# Designing a minibinder against a DUF393 domain-containing protein

The target is a DUF393 domain-containing protein from Acidipropionibacterium.

Target sequence: MITVVPPEGLLLFDSDCGFCTACARWLSRRGARVVTRPLIAADTRALGVDAERALREIPLVGADGVVWGAEAIAGALISCPPPWRWAGRVIASAPVRPLAGRIYAWVARNRHRFPGGSEACRL

Starting binder sequence: PPHEIKELERIVKEVEADPKFSESAKAKLYYLYLKARRASERGNSEAMIERHISEFRNYFAEVEAEIN

Predicted structure:
């Protein structure tokens, strides 16, 4: 069980959700340097992660704390080589960040409908 | 079923108060309880809810055996 934040960061995903698992795998295949692990393999209390929120909104755990949702996705993308690094920087930018947050919220509400989605993916 | 979820909640509260359980065990039991409770609240199938309840009960039995 993971209790210590890796220096690269730690992206925690709900492994019961096929859509969430596919997204985590996609990020890894694009060369993301963040460590990706299922939530059940992490000691969320030792890591300072709110477990209840983590089931609704993906967390990226770093040295400076936890970022959530679109910011977590942006951080994971920033850890990739180009061109995905630049996509991550755009998503994290001040003018784009509010829109990215709204898009993430919509995707999160509808993830059970996407490929790999199931009732396990419902918020 | 709501009564089984309530039973899991009771177990979690007892575990939290019991120093024999490690902090990692407390954290994982809480997480498994949240999975079961959430499945029930979302109206997931009885099979899905029962799977999450069984995951909790199996882990709890494992931890209890280690403590004895």
């Amino acid at each position: 069980m993971i209790t210590v934040v890796p220096p690269e960061g730690l992206l925690l995903f709900d492994s019961d959700c096929g859509f969430c698992t596919a997204c985590a795998r996609w990020l890894s295949r694009r060369g993301a340097r963040v460590v990706t692990r299922p939530l059940i393999a992490a000691d969320t209390r030792a890591l300072g992660v709110d477990a209840e929120r983590a089931l609704r909104e993906i967390p990226l755990v770093g040295a400076d704390g936890v970022v959530w949702g679109a910011e977590a996705i942006a951080g994971a993308l920033i850890s990739c080589p180009p061109p995905w690094r630049w996509a991550g920087r755009v998503i994290a930018s001040a003018p784009v960040r509010p829109l990215a947050g709204r898009i993430y919220a919509w995707v999160a509400r509808n993830r059970h409908r996407f490929p790999g989605g199931s009732e396990a993916c419902r918020l | 079923p709501p009564h089984e979820i309530k039973e899991l909640e009771r177990i979690v509260k007892e575990v939290e108060a019991d120093p024999k359980f490690s902090e990692s065990a407390k954290a994982k039991l809480y997480y498994l309880y949240l999975k079961a409770r959430r499945a029930s609240e979302r109206g997931n199938s009885e099979a899905m809810i029962e799977r999450h309840i069984s995951e909790f009960r199996n882990y709890f039995a494992e931890v209890e055996a280690e403590i004895n």

All structures and the effects of all edits are computed predictions, not measurements.

## The edges of the interface

The first variant, E16D+Y30N+R42V+N44A, gives a predicted loss, so the starting binder remains the parent sequence, which changes only after a gain. Binder R42 gives up hydrogen bonds to the backbone of target A120 and R122, and binder N44 gives up its bond to the backbone of target E119. Valine and alanine side chains cannot donate such bonds. Binder D16 keeps the salt bridge to target R45, against which binder N30 now rests, but the separate effects of the edits are unknown.

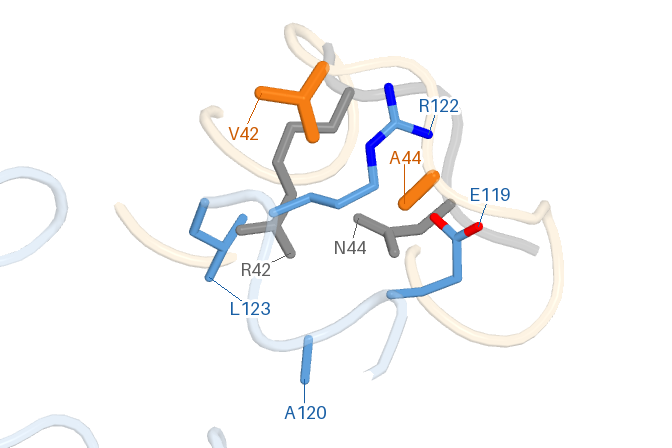
R42V+N44A near target E119, A120 and R122, with old side chains in gray, new ones in orange and target residues in blue. Only one of the repeated predictions is pictured each time, with dashes for its possible hydrogen bonds; the description keeps to bonds found in a majority of the models.

S24K+K28R also brings a predicted loss. Binder S24 hydrogen-bonds to target D43, whereas the longer lysine lies against target M1. Binder R28 still touches target M1 but loses target I40. A short polar side chain may fit beside target D43 better than a long one of complementary charge.

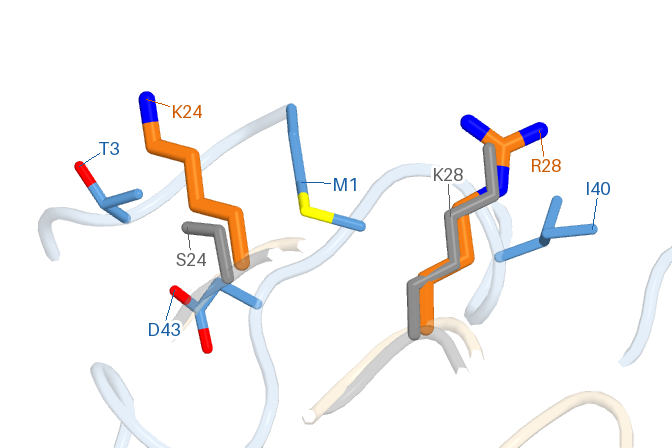
S24K+K28R with target M1, I40 and D43.

Y30D+R51K yields a predicted gain and becomes the parent sequence. Binder Y30 only grazes target R45 and E52, while the aspartate settles against target R45 and forms a salt bridge. Binder K51 preserves the bridge to target D16, and binder L34 picks up target L55. The new charge pair is a plausible cause, although Y30D is not tested alone.

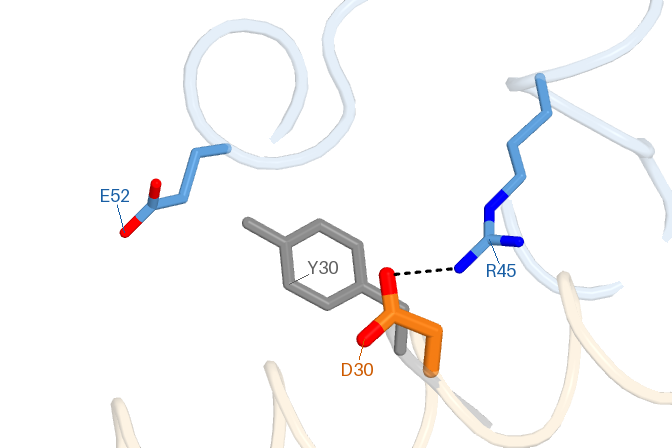
Y30D with target R45 and E52.

E23D+Y31L leaves the prediction essentially unchanged and is not kept. Binder position 23 hardly reaches target D43 with either acid. Binder L31 covers target L39, I40 and L55 as the tyrosine does, suggesting that this patch needs hydrophobic bulk more than an aromatic ring.

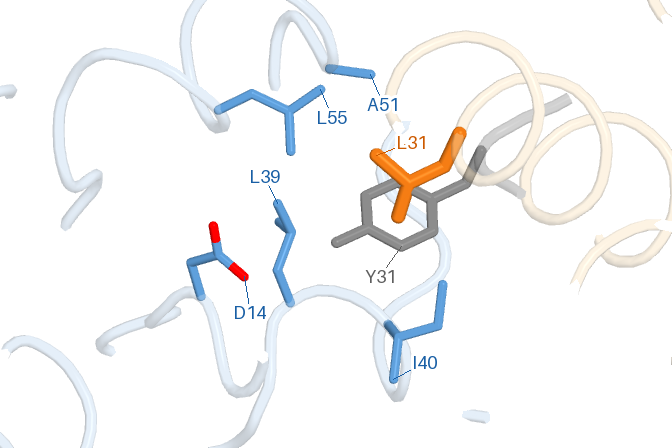
Y31L among target L39, I40 and L55.

E16R+K51E causes a large predicted loss. Both edits reverse a charge in a salt bridge. Binder R16 places a positive charge beside target R45, and binder E51 no longer holds target D16. The result fits a need for complementary charges at these sites.

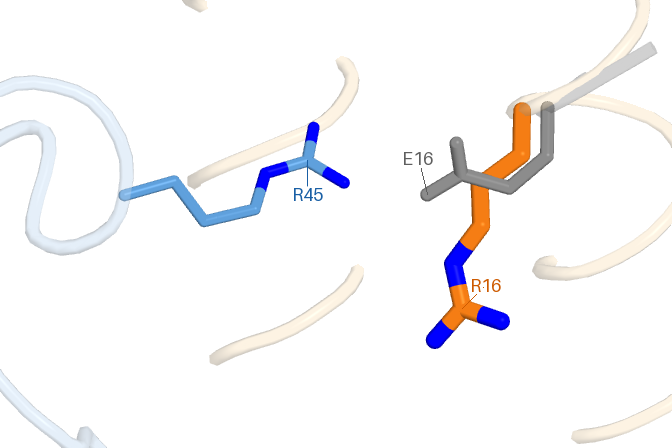
E16R beside target R45.

For E16D+R42Q, the outcome is a predicted loss. Binder D16 retains the bridge to target R45. Binder Q42 still lies against target R122 and L123, with its hydrogen bond moving from the backbone of the former to that of the latter. Binder L34 slips off target L55, but these modest changes do not clearly explain the result.

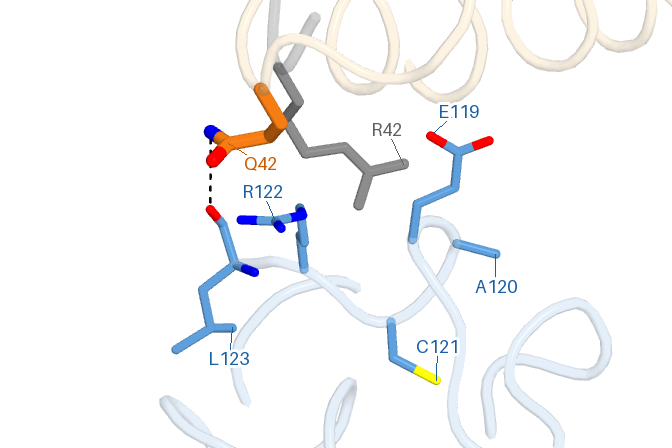
R42Q beside target R122 and L123.

## The face of helix 2

K35Y+R42I produces a large predicted loss, and the binder can no longer be placed reliably on the target. In the parent sequence, binder K35 bridges target D14 and D16, while binder R42 bonds to the backbone of target R122. Tyrosine offers the paired acids no countercharge, and isoleucine has no side-chain donor, so either edit could contribute.

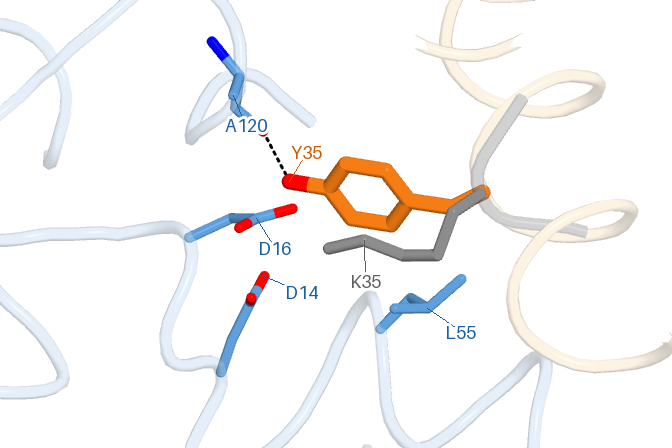
K35Y with target D14, D16 and L55.

K35N+R38L likewise gives a large predicted loss, with no dependable binding geometry. Asparagine is shorter than binder K35 and neutral, so it is probably a poor partner for target D14 and D16. Replacing binder R38 removes a positive charge near target R56 and R111, but any relief from repulsion fails to rescue the variant.

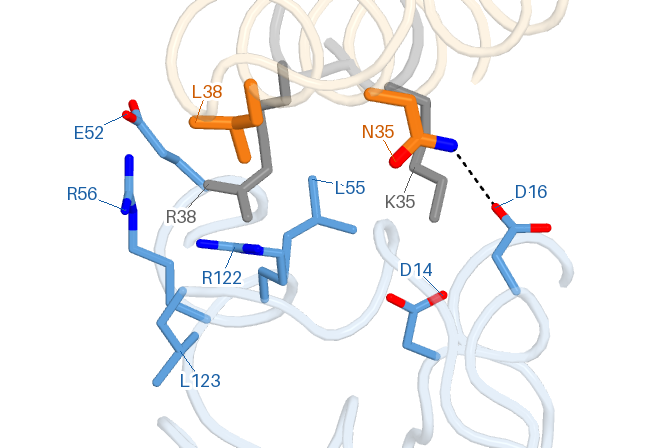
K35N+R38L with target D14, D16, L55 and R56.

With A27F+R37K, the predicted loss is again large. The small binder A27 sits against target R45, whereas phenylalanine contacts target M1, A42, D43 and T44 instead. Binder K37 fails to maintain the arginine's salt bridge to target E52. Conserving a charge does not ensure that a side chain has the reach or shape to keep its partner.

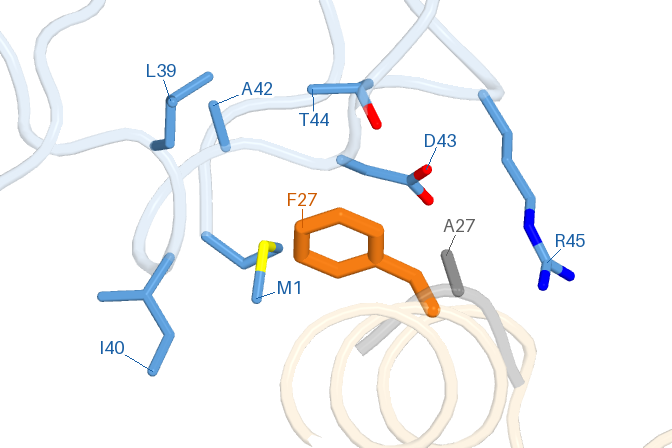
A27F with target M1, A42, D43, T44 and R45.

L32E+K35I+R37Q+K51Y results in a large predicted loss. The complex is too uncertain for new contacts to be read. The edits remove the binder's positive partners for target D14, D16 and E52 and introduce an acid near the hydrophobic target I40, all plausible costs.

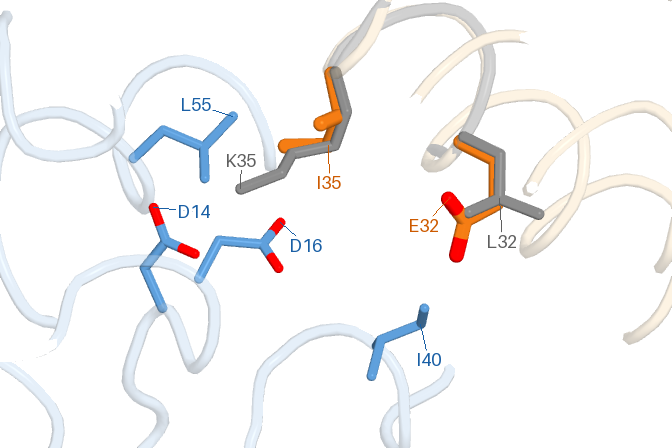
L32E+K35I, overlaid on the parent sequence's pose, with target D14, D16, I40 and L55.

L34F+S45H leads to a large predicted loss. Binder F34 keeps target A51 and E52 but loses target L55, while binder H45 preserves hydrogen bonding to target E119. Target R45 gains a bridge to binder E23 and loses its packing against binder D30. The ring may fit poorly at binder position 34, though the contacts do not account for so large an effect.

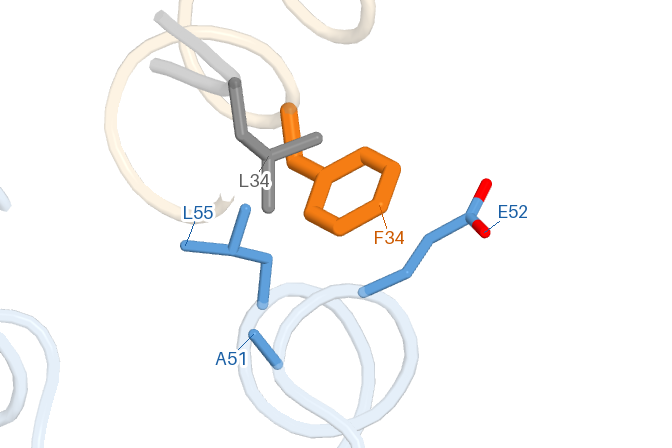
L34F with target A51, E52 and L55.

K35R+R37N incurs a large predicted loss. Although still positive, binder R35 touches target L55 without bridging target D14 or D16, and binder N37 lets go of target E52. Binder D30 and L34 also lose some packing. The acidic pair may favor lysine's particular geometry, but the accompanying edit prevents a firm conclusion.

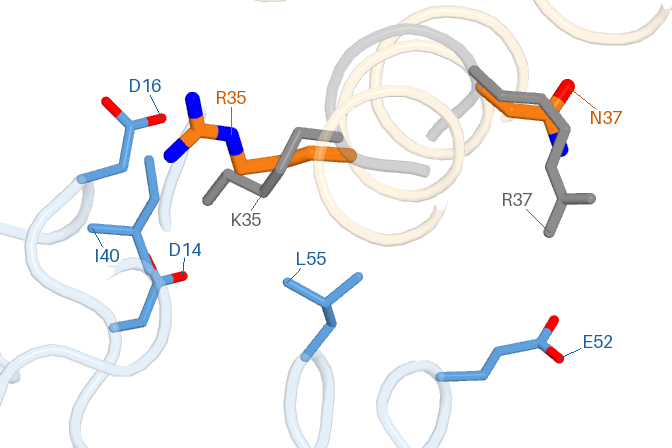
K35R+R37N with target D14, D16, E52 and L55.

## Around target I40 to R45

L8S+A27N delivers a predicted gain, and both edits enter the parent sequence. Binder N27 hydrogen-bonds to target T44 and to the backbone of target A42 and R45, which alanine's methyl group cannot do. Binder position 8 has no lasting target contact before or after. The new bonds are thus the likelier explanation, though an indirect effect of L8S remains possible.

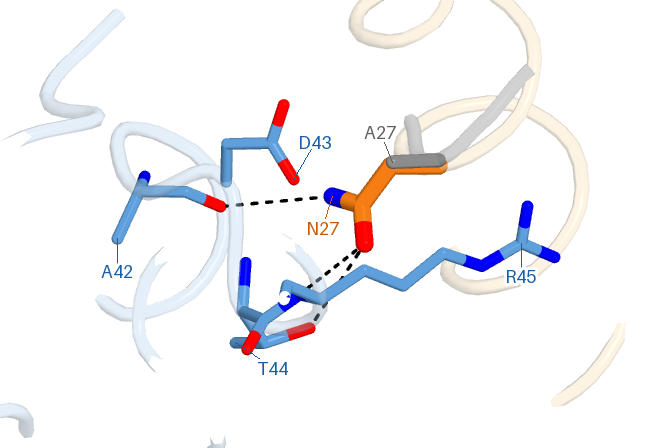
A27N with target A42, D43, T44 and R45.

E16D+N27S+R42V+E55D gives a predicted gain and is carried forward whole. Binder S27 bonds to target D43 and the backbone of target R45. Binder V42 rests on target L123 and bonds to target R122 through its own backbone. Binder D16 still bridges target R45, and binder D55 remains near the like-charged target D16.

Packing shifts too: binder D30, L32 and K35 gain contact with target R45, I40 and L123 respectively, while binder L34 leaves target A51 and L55. E16D and R42V also appear together in an earlier predicted loss, so their effects may depend on context or be outweighed by other edits.

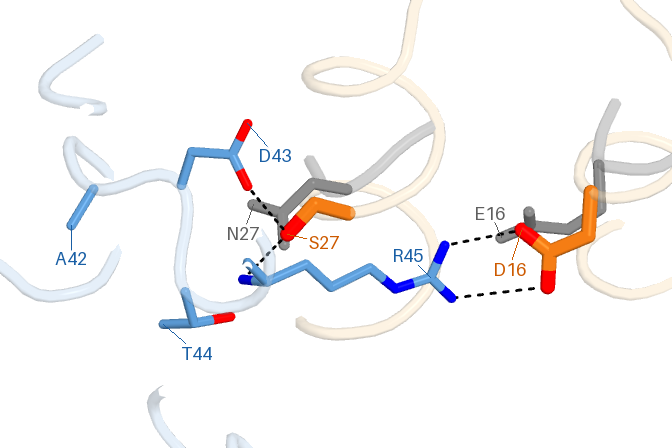
E16D+N27S with target A42, D43, T44 and R45.

K28V+M48V makes no appreciable predicted difference, and the parent sequence stands. Binder V28 keeps target M1 but loses target I40, and binder V48 keeps target E119 but loses target A120. Added contacts from binder S24 and S27 to target D43 may compensate for the shorter side chains.

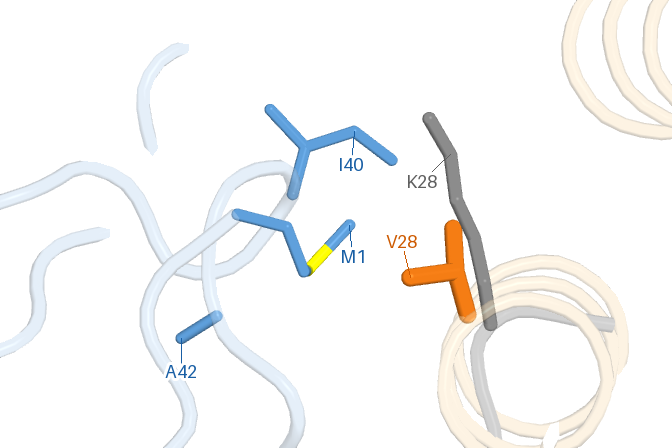
K28V with target M1, I40 and A42.

## Charged sites across the interface

D16R+E23L+K35E+K51R shows a large predicted loss, leaving the binder's placement unresolved. In the parent sequence's geometry, binder R16 would face target R45 and binder E35 would face target D14 and D16. Turning these attractions into repulsions is the probable cause.

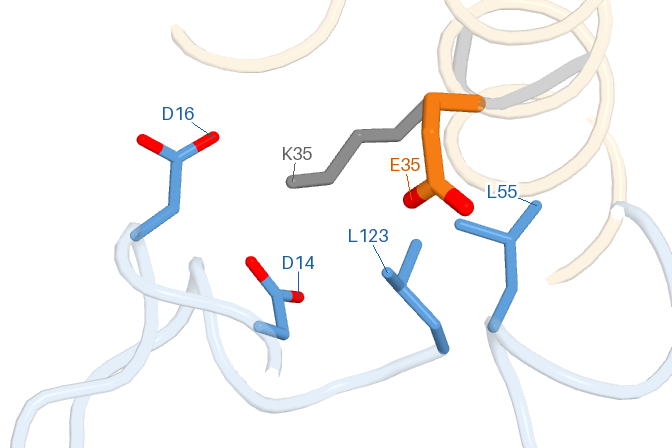
K35E, overlaid on the parent sequence's pose, with target D14, D16, L55 and L123.

D16E+R38E comes out as a large predicted loss. Binder E16 maintains the bridge to target R45. Binder R38 lies against target R56 despite their like charges and donates a hydrogen bond to the backbone of target L123. Glutamate loses both interactions and approaches the negative target E52, so the reversal appears to trade one repulsion for another while sacrificing a donor.

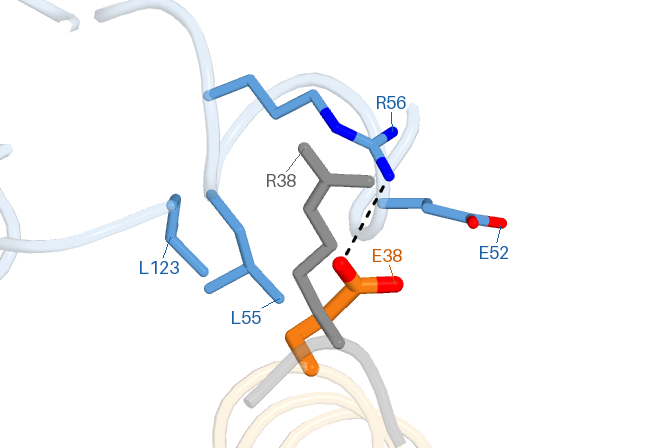
R38E with target E52, R56 and L123.

D30Q+Y31I+R38G+K51R registers a predicted loss. Binder Q30 holds target R45 by a hydrogen bond in place of a salt bridge, and binder I31 misses target L55. Binder G38 scarcely meets target L123, and binder R51 loses target D16. Hydrogen bonds from binder S24 and S27 also disappear, so the cost may be spread over several sites.

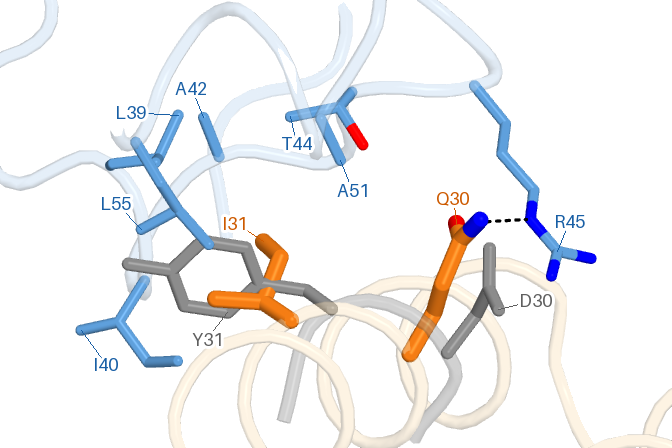
D30Q+Y31I with target L39, I40, R45 and L55.

## The interface as a whole

The best design carries L8S+E16D+A27S+Y30D+R42V+R51K+E55D. It represents a large predicted gain over the start, and its interface is modelled with confidence.

Final binder sequence: PPHEIKESERIVKEVDADPKFSESAKSKLDYLYLKARRASEVGNSEAMIEKHISDFRNYFAEVEAEIN

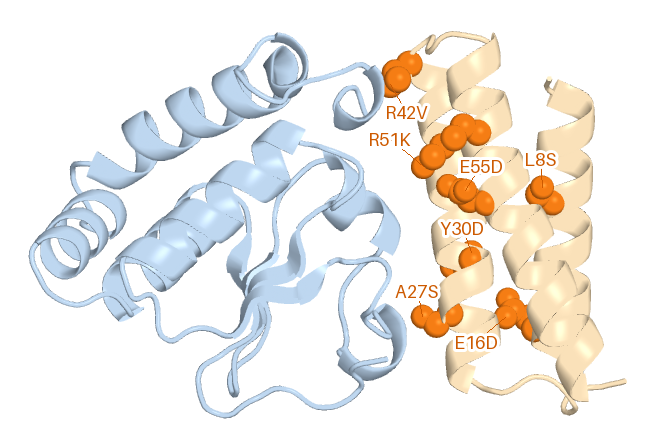
The final complex, with the target in pale blue, the binder in pale orange and side chains that differ from the start as orange spheres.

The predictions favor a binder that matches the target's charges site by site, mostly along helix 2. Acids at binder positions 16 and 30 pair with target R45, binder K35 with target D14 and D16, binder K51 with target D16, and binder R37 with target E52. Every variant that replaces binder K35 or R37 suffers a large predicted loss, although each also carries other edits.

Between these charges, the predictions favor tyrosine or leucine at binder position 31 over target L39, I40 and L55, with leucine at binder position 34. Compact polar residues, serine at binder position 24 and serine or asparagine at 27, suit the target segment from A42 to R45. Toward the target's C-terminus, binder R38 bonds to the backbone of target L123 and binder S45 to target E119, while binder position 42 can accommodate valine.

The changes to avoid, on these predictions, are charge reversals at binder positions 16, 35, 38 and 51, bulkier side chains at 24 and 34, an aromatic ring at 27, and swaps between lysine and arginine at 35 and 37.